# Changing a nanobody against an Actinocrinis cold shock domain protein

The target, a cold shock domain-containing protein from Actinocrinis, possibly one domain of it: MSTTGTVKWFNGSKHYGFIAPDGGGRDVFVHRSALRHSGLAELQDGARVSFDLTQDAEHAFAANLVLLEAQADTKAPAETEAQAETGAHANV

The starting binder, a 115-residue nanobody: EVQLVESGGGLVQAGESLRLSCAASGSISELIFAGWYRQPPGKQREGVAAILGDRDIRYAESVKGRFAISKANAKNTVYLQMNSLRPEDTAVYYCKVIDSDDEYWGQGTQVTVSS

Predicted starting complex, target first:
Amino acid sequence: MSTTGTVKWFNGSKHYGFIAPDGGGRDVFVHRSALRHSGLAELQDGARVSFDLTQDAEHAFAANLVLLEAQADTKAPAETEAQAETGAHANV
Amino acid sequence: EVQLVESGGGLVQAGESLRLSCAASGSISELIFAGWYRQPPGKQREGVAAILGDRDIRYAESVKGRFAISKANAKNTVYLQMNSLRPEDTAVYYCKVIDSDDEYWGQGTQVTVSS
Repeated sequence: MSTTGTVKWFNGSKHYGFIAPDGGGRDVFVHRSALRHSGLAELQDGARVSFDLTQDAEHAFAANLVLLEAQADTKAPAETEAQAETGAHANV
Repeated sequence: EVQLVESGGGLVQAGESLRLSCAASGSISELIFAGWYRQPPGKQREGVAAILGDRDIRYAESVKGRFAISKANAKNTVYLQMNSLRPEDTAVYYCKVIDSDDEYWGQGTQVTVSS
């Protein structure tokens, strides 16, 4: 069953982390083995993801994880938005 | 290469206790996940107990209060203390561990609880 959520954190050195599922409930464990289908080595905090929910001794595990959008960063450039706004106020 | 060696299974009477051990040999990093599963006769394998990270411990409802999972990171060993055993606990018990690189399964150890 496919579920969506937001990555709470992922430890790149230990290769695991947790996802907050959109529907609420307990955090979902994700290990890098769940990332192999997407070619990912790690996840960034805040990334939006889709995954298969697997239960294992009362723990919820993510499998077959896919990014919902490139971990786009964010409008990474907050400055990009500021540029657009600054451009509108370029004032001259 | 990593090998998991399970031990501690056997035949016991209902109400008795057993302690299962699962030792990882070879080059294994810190255990991120450690768990015990069982496959009763004629049934599908089911999760019994697990530790996620160092502190997130969960049990199947049928074993809460009777079984206790623990691990010794310095020995890369996972334990399952099984108290107040019942005939329904009869199964092949498997350990599973996940380290930073991969997940590994043991070969299984038989636990038989007679009435």

The site took in strand residues of the target (H15, Y16, F18, F29, H31, D56, H59, F61), helical residues (R32, S33, R36) and loop residues (K14, R26, A57, E58), mixing aromatic rings with charged side chains.

All structures and binding outcomes here were predicted, not measured. Numbering runs sequentially along each chain and follows no antibody scheme. Every change was made to the binder, and each variant was compared with the baseline, the best design up to that point.

## 1. E30K, F33S, L52Y and S100R

Binder E30 formed a salt bridge with target K14, and binder F33 rested on target F61. L52 lay against the target's F18, F29 and H59, while S100 grazed its K14, H15, H31 and R32.

The sequence containing these changes was predicted to bind more loosely and had no reliable pose. Charge reversal beside K14 or disturbed aromatic packing could have been responsible.

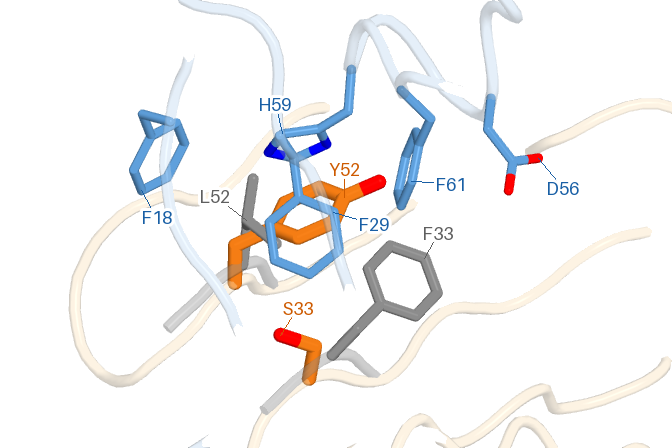
L52Y and F33S, laid onto the earlier pose, with old side chains gray, new ones orange, and target F18, F29, D56, H59 and F61 blue. These views use one predicted model apiece and draw its polar contacts as dashes; the text follows the consensus of the predictions, so the two can differ.

## 2. S100R

This variant changed only S100, the CDR3 serine that brushed target K14, H15, H31 and R32.

Its predicted affinity roughly matched the baseline, which stayed in place. The pose was too uncertain to show what the arginine touched.

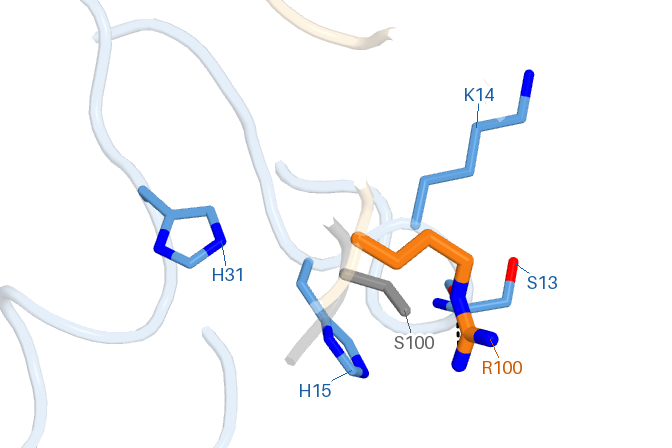
S100R with target S13, K14, H15 and H31.

## 3. D56E, R58Q, I98V and D101S

Binder D56 made a backbone hydrogen bond with target H59. R58 lay against the target's R26, E58 and H59 and hydrogen-bonded to the E58 backbone. I98 touched target H31, and D101 had a salt bridge to target R32 and a backbone hydrogen bond with R36.

Judged against the baseline, the variant's predicted hold was looser, and its placement was uncertain. Removing charges from R58 and D101 may have mattered, but no single change could be blamed.

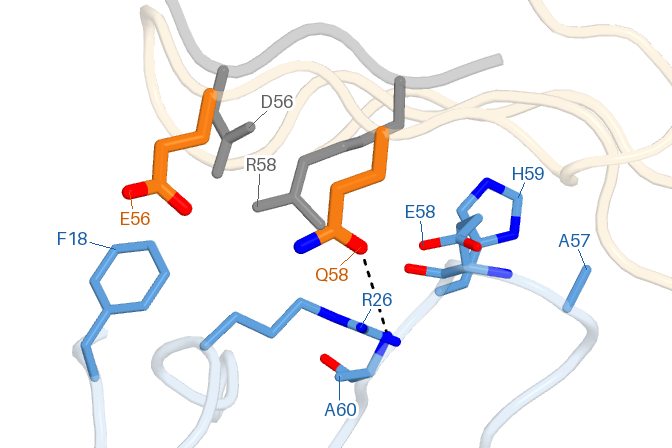
R58Q and D56E with target F18, R26, A57, E58, H59 and A60.

## 4. D102I

In CDR3, binder D102 only skimmed target H31.

With D102I in place, predicted binding was about the same, and the baseline was kept. No dependable pose emerged, but the aspartate apparently contributed little at this stage.

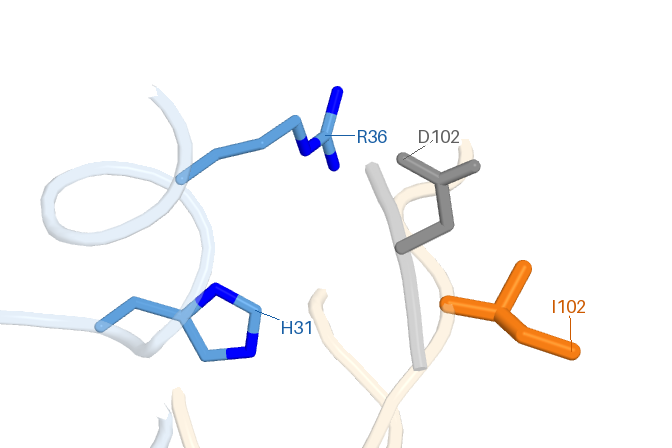
D102I with target H31 and R36.

## 5. R58Y

Binder R58, in CDR2, touched target E58 and H59 and sat close to the like charge of target R26.

The sequence containing R58Y was predicted to bind more loosely, with no trustworthy pose. Tyrosine removed the potential repulsion, but its rigid ring may have been unable to reproduce arginine's hydrogen bond to the E58 backbone.

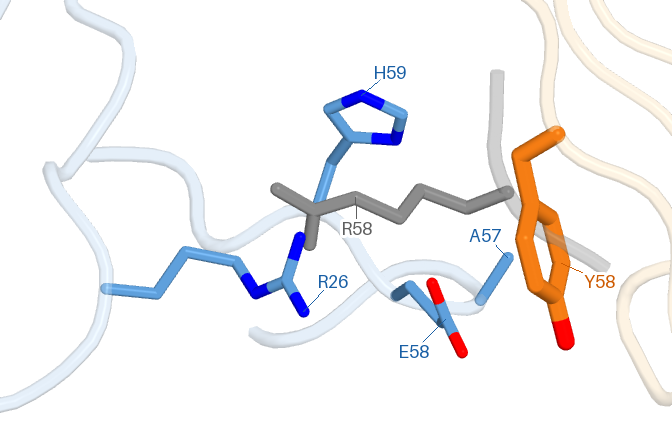
R58Y with target R26, A57, E58 and H59.

## 6. R58I

The same arginine, lying along target R26, E58 and H59, became a branched hydrophobic residue.

Predicted affinity decreased relative to the baseline, and the pose was again unresolved. Together with R58Y, this suggested that arginine's reach and hydrogen bonding near acidic E58 outweighed any cost of approaching R26.

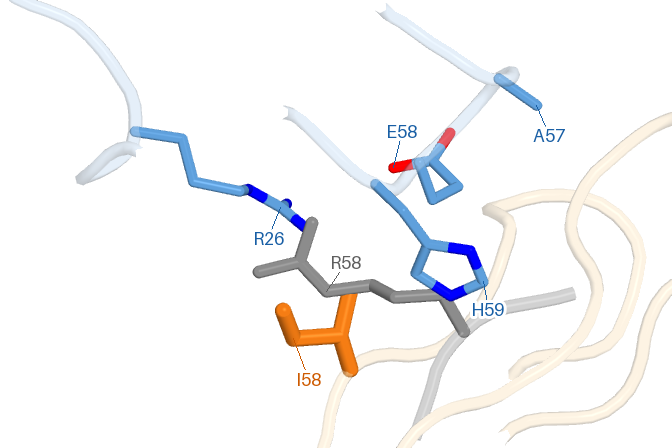
R58I with target R26, A57, E58 and H59.

## 7. G53L

Binder G53, in CDR2, had no side chain and made only glancing contact with target Y16.

The G53L variant's predicted hold was far firmer, and it became the baseline. Leucine settled against target Y16 and F18, probably covering ring surface that glycine had left exposed. Contacts also appeared elsewhere: binder F33 reached target H59, I98 reached target F61, and S100 hydrogen-bonded to the target's K14 backbone. Filling one gap seemed to seat the whole interface better.

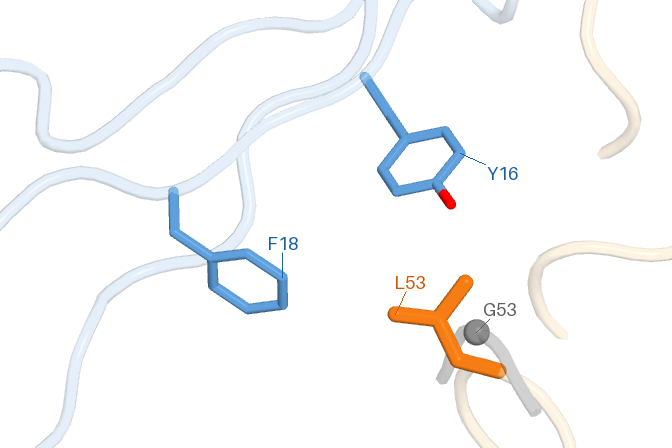
G53L with target Y16 and F18.

## 8. D102N

In the new baseline, binder D102 formed a salt bridge with target R36.

With D102N in place, predicted binding was weaker. Asparagine only grazed target H31, and S100 lost its bond to the K14 backbone, although E30 gained packing against that lysine. Since asparagine resembles aspartate in size, the missing charge was the likely cause. This would also explain why D102I had been tolerated in a design without the bridge.

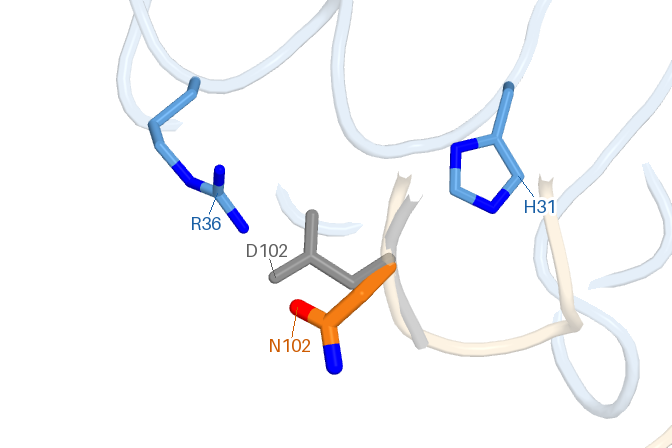
D102N with target H31 and R36.

## 9. E30I, L31I, I32L and S100P

In CDR1, E30 paired with target K14, L31 had no lasting contact, and I32 lay on target Y16 and F29. S100 hydrogen-bonded to the K14 backbone and had a backbone hydrogen bond with target H31.

The sequence containing these changes was predicted to bind more tightly, and all were carried forward. Binder I30 merely brushed K14, I31 stayed clear of the target, and L32 touched Y16 but no longer F29. P100 packed against target K14 and H15 and kept the backbone bond with H31. Proline may have stiffened CDR3, although its effect was not isolated. The E30 salt bridge was dispensable in this combination.

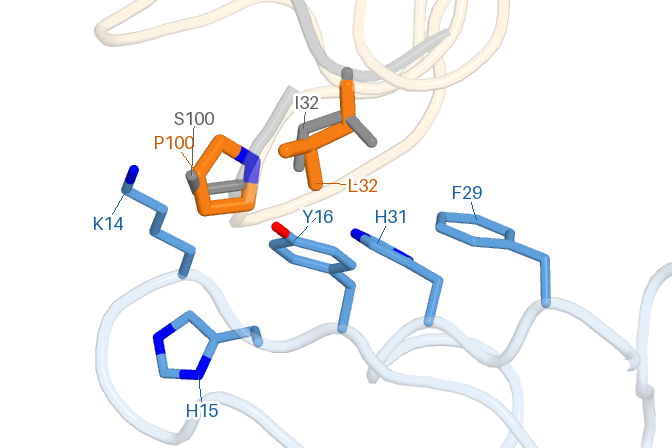
S100P and I32L with target K14, H15, Y16, F29 and H31.

## 10. I28V, D54G, D99T and E103P

Binder I28, D54 and E103 had no persistent target contacts. D99 made a backbone hydrogen bond with target H31.

Predicted affinity increased, and this variant became the baseline. T99 kept the backbone bond, P103 lightly touched target H31 and S33, and V28 and G54 remained out of contact. D101 gained a backbone hydrogen bond with target R32. These small differences explained little, so altered loop shape or the removal of acidic side chains may have contributed.

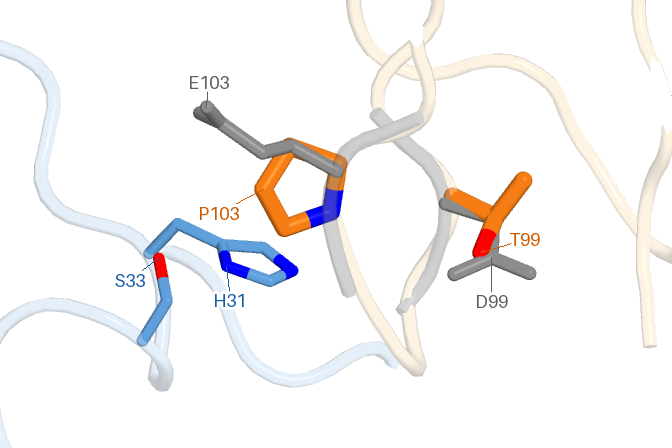
D99T and E103P with target H31 and S33.

## 11. L53D, G54N, D56N and T99N

Binder L53 covered target Y16 and F18, while G54 had no regular partner. Binder D56 and T99 made backbone hydrogen bonds with target H59 and H31, respectively.

The variant's predicted hold was far looser, and it could not be placed reliably. Putting a charge against aromatic rings at position 53 was a plausible cause, though the other changes could have shared the blame.

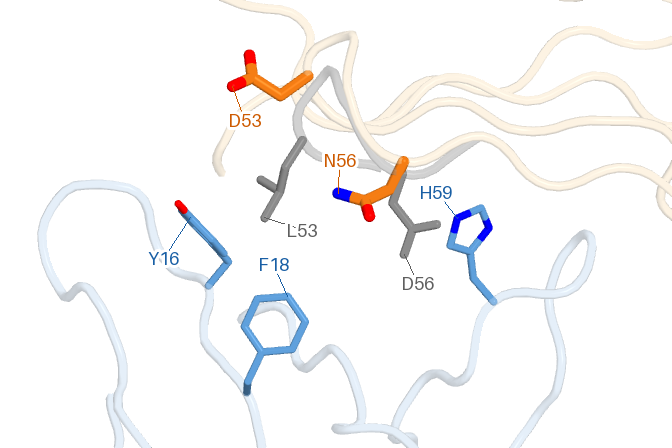
L53D and D56N, laid onto the earlier pose, with target Y16, F18 and H59.

## 12. I51R, D56N, R58S and K96N

Binder I51 skimmed target H59, with which binder D56 had its backbone bond. R58 lay against target R26, E58 and H59, and K96 formed a salt bridge with the target's own D56.

With these changes in place, predicted binding was far weaker, and the pose was uncertain. Losing the K96 charge and the long R58 side chain together may have released this side of the interface.

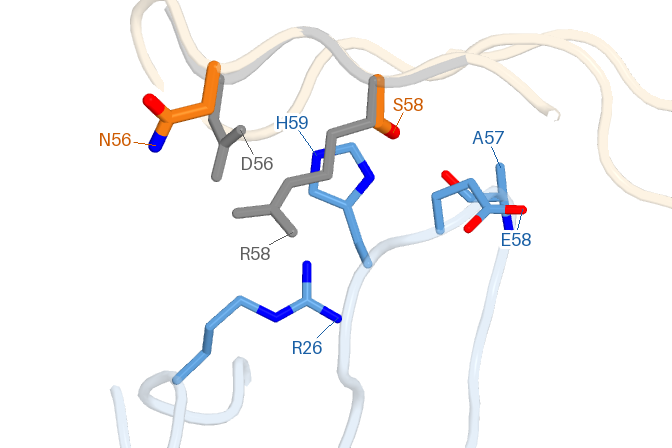
R58S and D56N, laid onto the earlier pose, with target R26, A57, E58 and H59.

## 13. L53M, T99H, D102N and P103M

Binder L53 rested on target Y16 and F18, and T99 had its backbone bond with target H31. D102 paired with target R36, and P103 brushed target H31 and S33.

This sequence was predicted to bind far more loosely and gave no dependable pose. D102N had already been unfavorable alone, so the result could not establish whether methionine suited position 53.

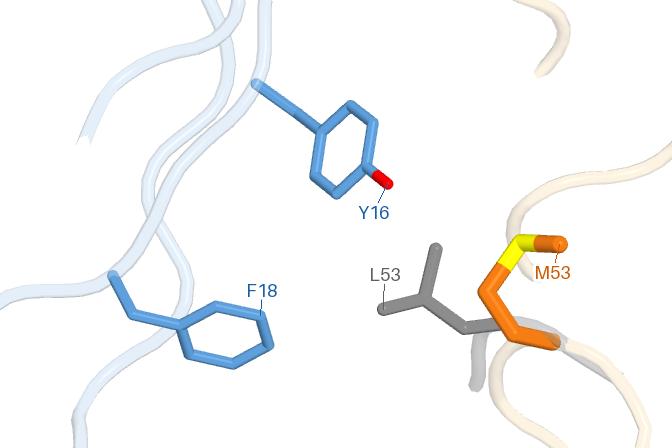
L53M, laid onto the earlier pose, with target Y16 and F18.

## 14. L32T

Binder L32, in CDR1, lay against the ring of target Y16.

Predicted affinity decreased sharply. Yet threonine touched both Y16 and F29, and P100 gained a backbone hydrogen bond with target H15, so the contacts did not explain the loss. Perhaps a small polar side chain covered the rings less effectively than leucine or isoleucine.

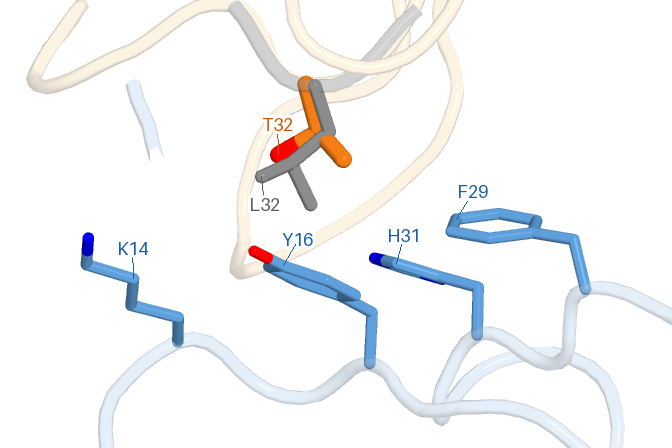
L32T with target K14, Y16, F29 and H31.

## 15. F33Y, L52V, T99N and P100E

Binder F33 rested on target H59 and F61, and L52 on target F18, F29 and H59. T99 had a backbone bond with target H31, while P100 touched K14 and made backbone bonds with target H31 and R32.

The variant's predicted hold was far looser, with no reliable pose. An added hydroxyl at 33, a shorter side chain at 52 or a more flexible CDR3 could each have contributed.

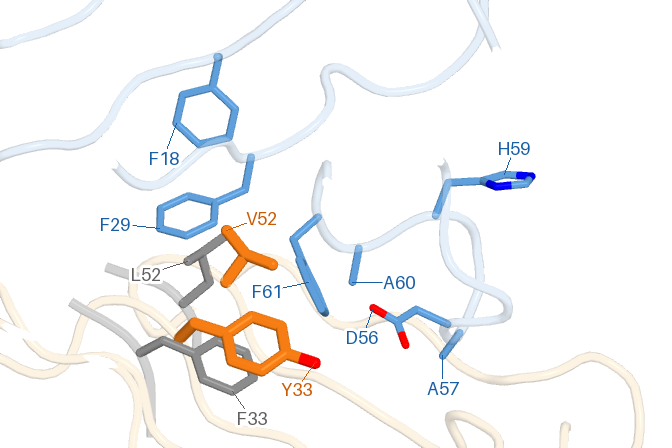
F33Y and L52V with target F18, F29, D56, A57, H59, A60 and F61.

## 16. D56L

Binder D56, in CDR2, contacted target H59 through a backbone hydrogen bond.

With D56L in place, predicted binding was far weaker. Leucine kept that bond, although D101 lost its backbone bond with target R36. The local contacts offered no explanation. Aspartate may have helped shape CDR2, which would fit the losses in the variants carrying glutamate or asparagine here.

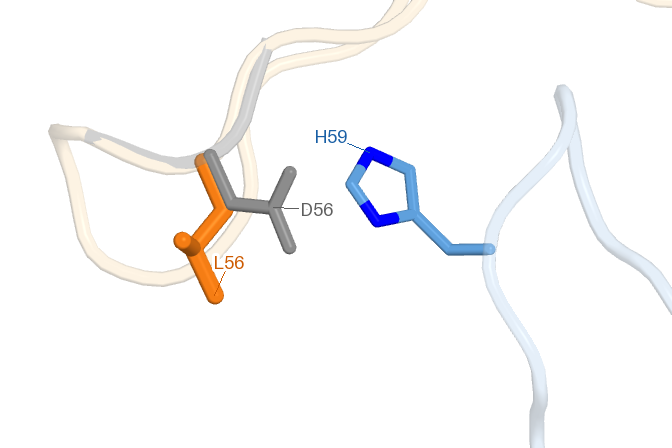
D56L with target H59.

## What this target wants from a binder

Variant 10 was the best design overall, with a confidently modelled interface and far stronger predicted binding than the start. It carried I28V, E30I, L31I, I32L, G53L, D54G, D99T, S100P and E103P.

Its sequence: EVQLVESGGGLVQAGESLRLSCAASGSVSIILFAGWYRQPPGKQREGVAAILLGRDIRYAESVKGRFAISKANAKNTVYLQMNSLRPEDTAVYYCKVITPDDPYWGQGTQVTVSS

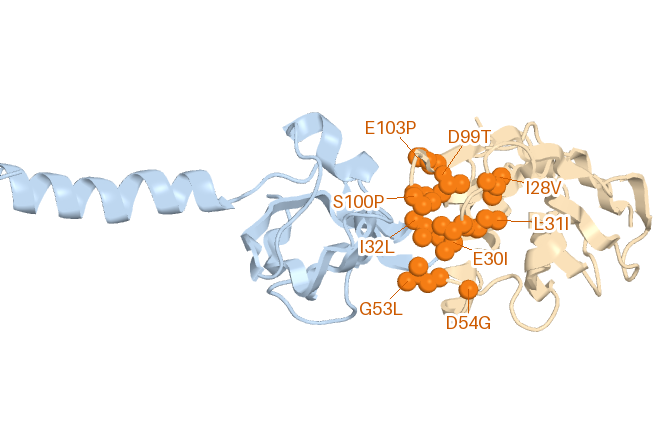
The final complex, with the target pale blue, the binder pale orange, and side chains that differ from the start as orange spheres.

The predictions favored hydrophobic cover for the target's aromatic strands. The clearest case was binder L53 on target Y16 and F18, supported by leucine at 32. Binder F33, L52 and I98 covered neighboring rings, though none was changed alone.

Around that patch, they favored specific polar partners: binder R58 beside target E58, aspartate at 102 facing target R36, and aspartate at binder position 56. The final model also paired binder K96 and Y37 with target D56, and D101 with target R32. Positions 99 to 101 made backbone hydrogen bonds along target H31, R32 and R36, with proline at 100 favored as part of a group.

The predictions argued against a small polar residue at binder position 32, glycine or probably a charge at 53, replacing the binder's D56 or R58, and neutralizing D102 once it reached target R36.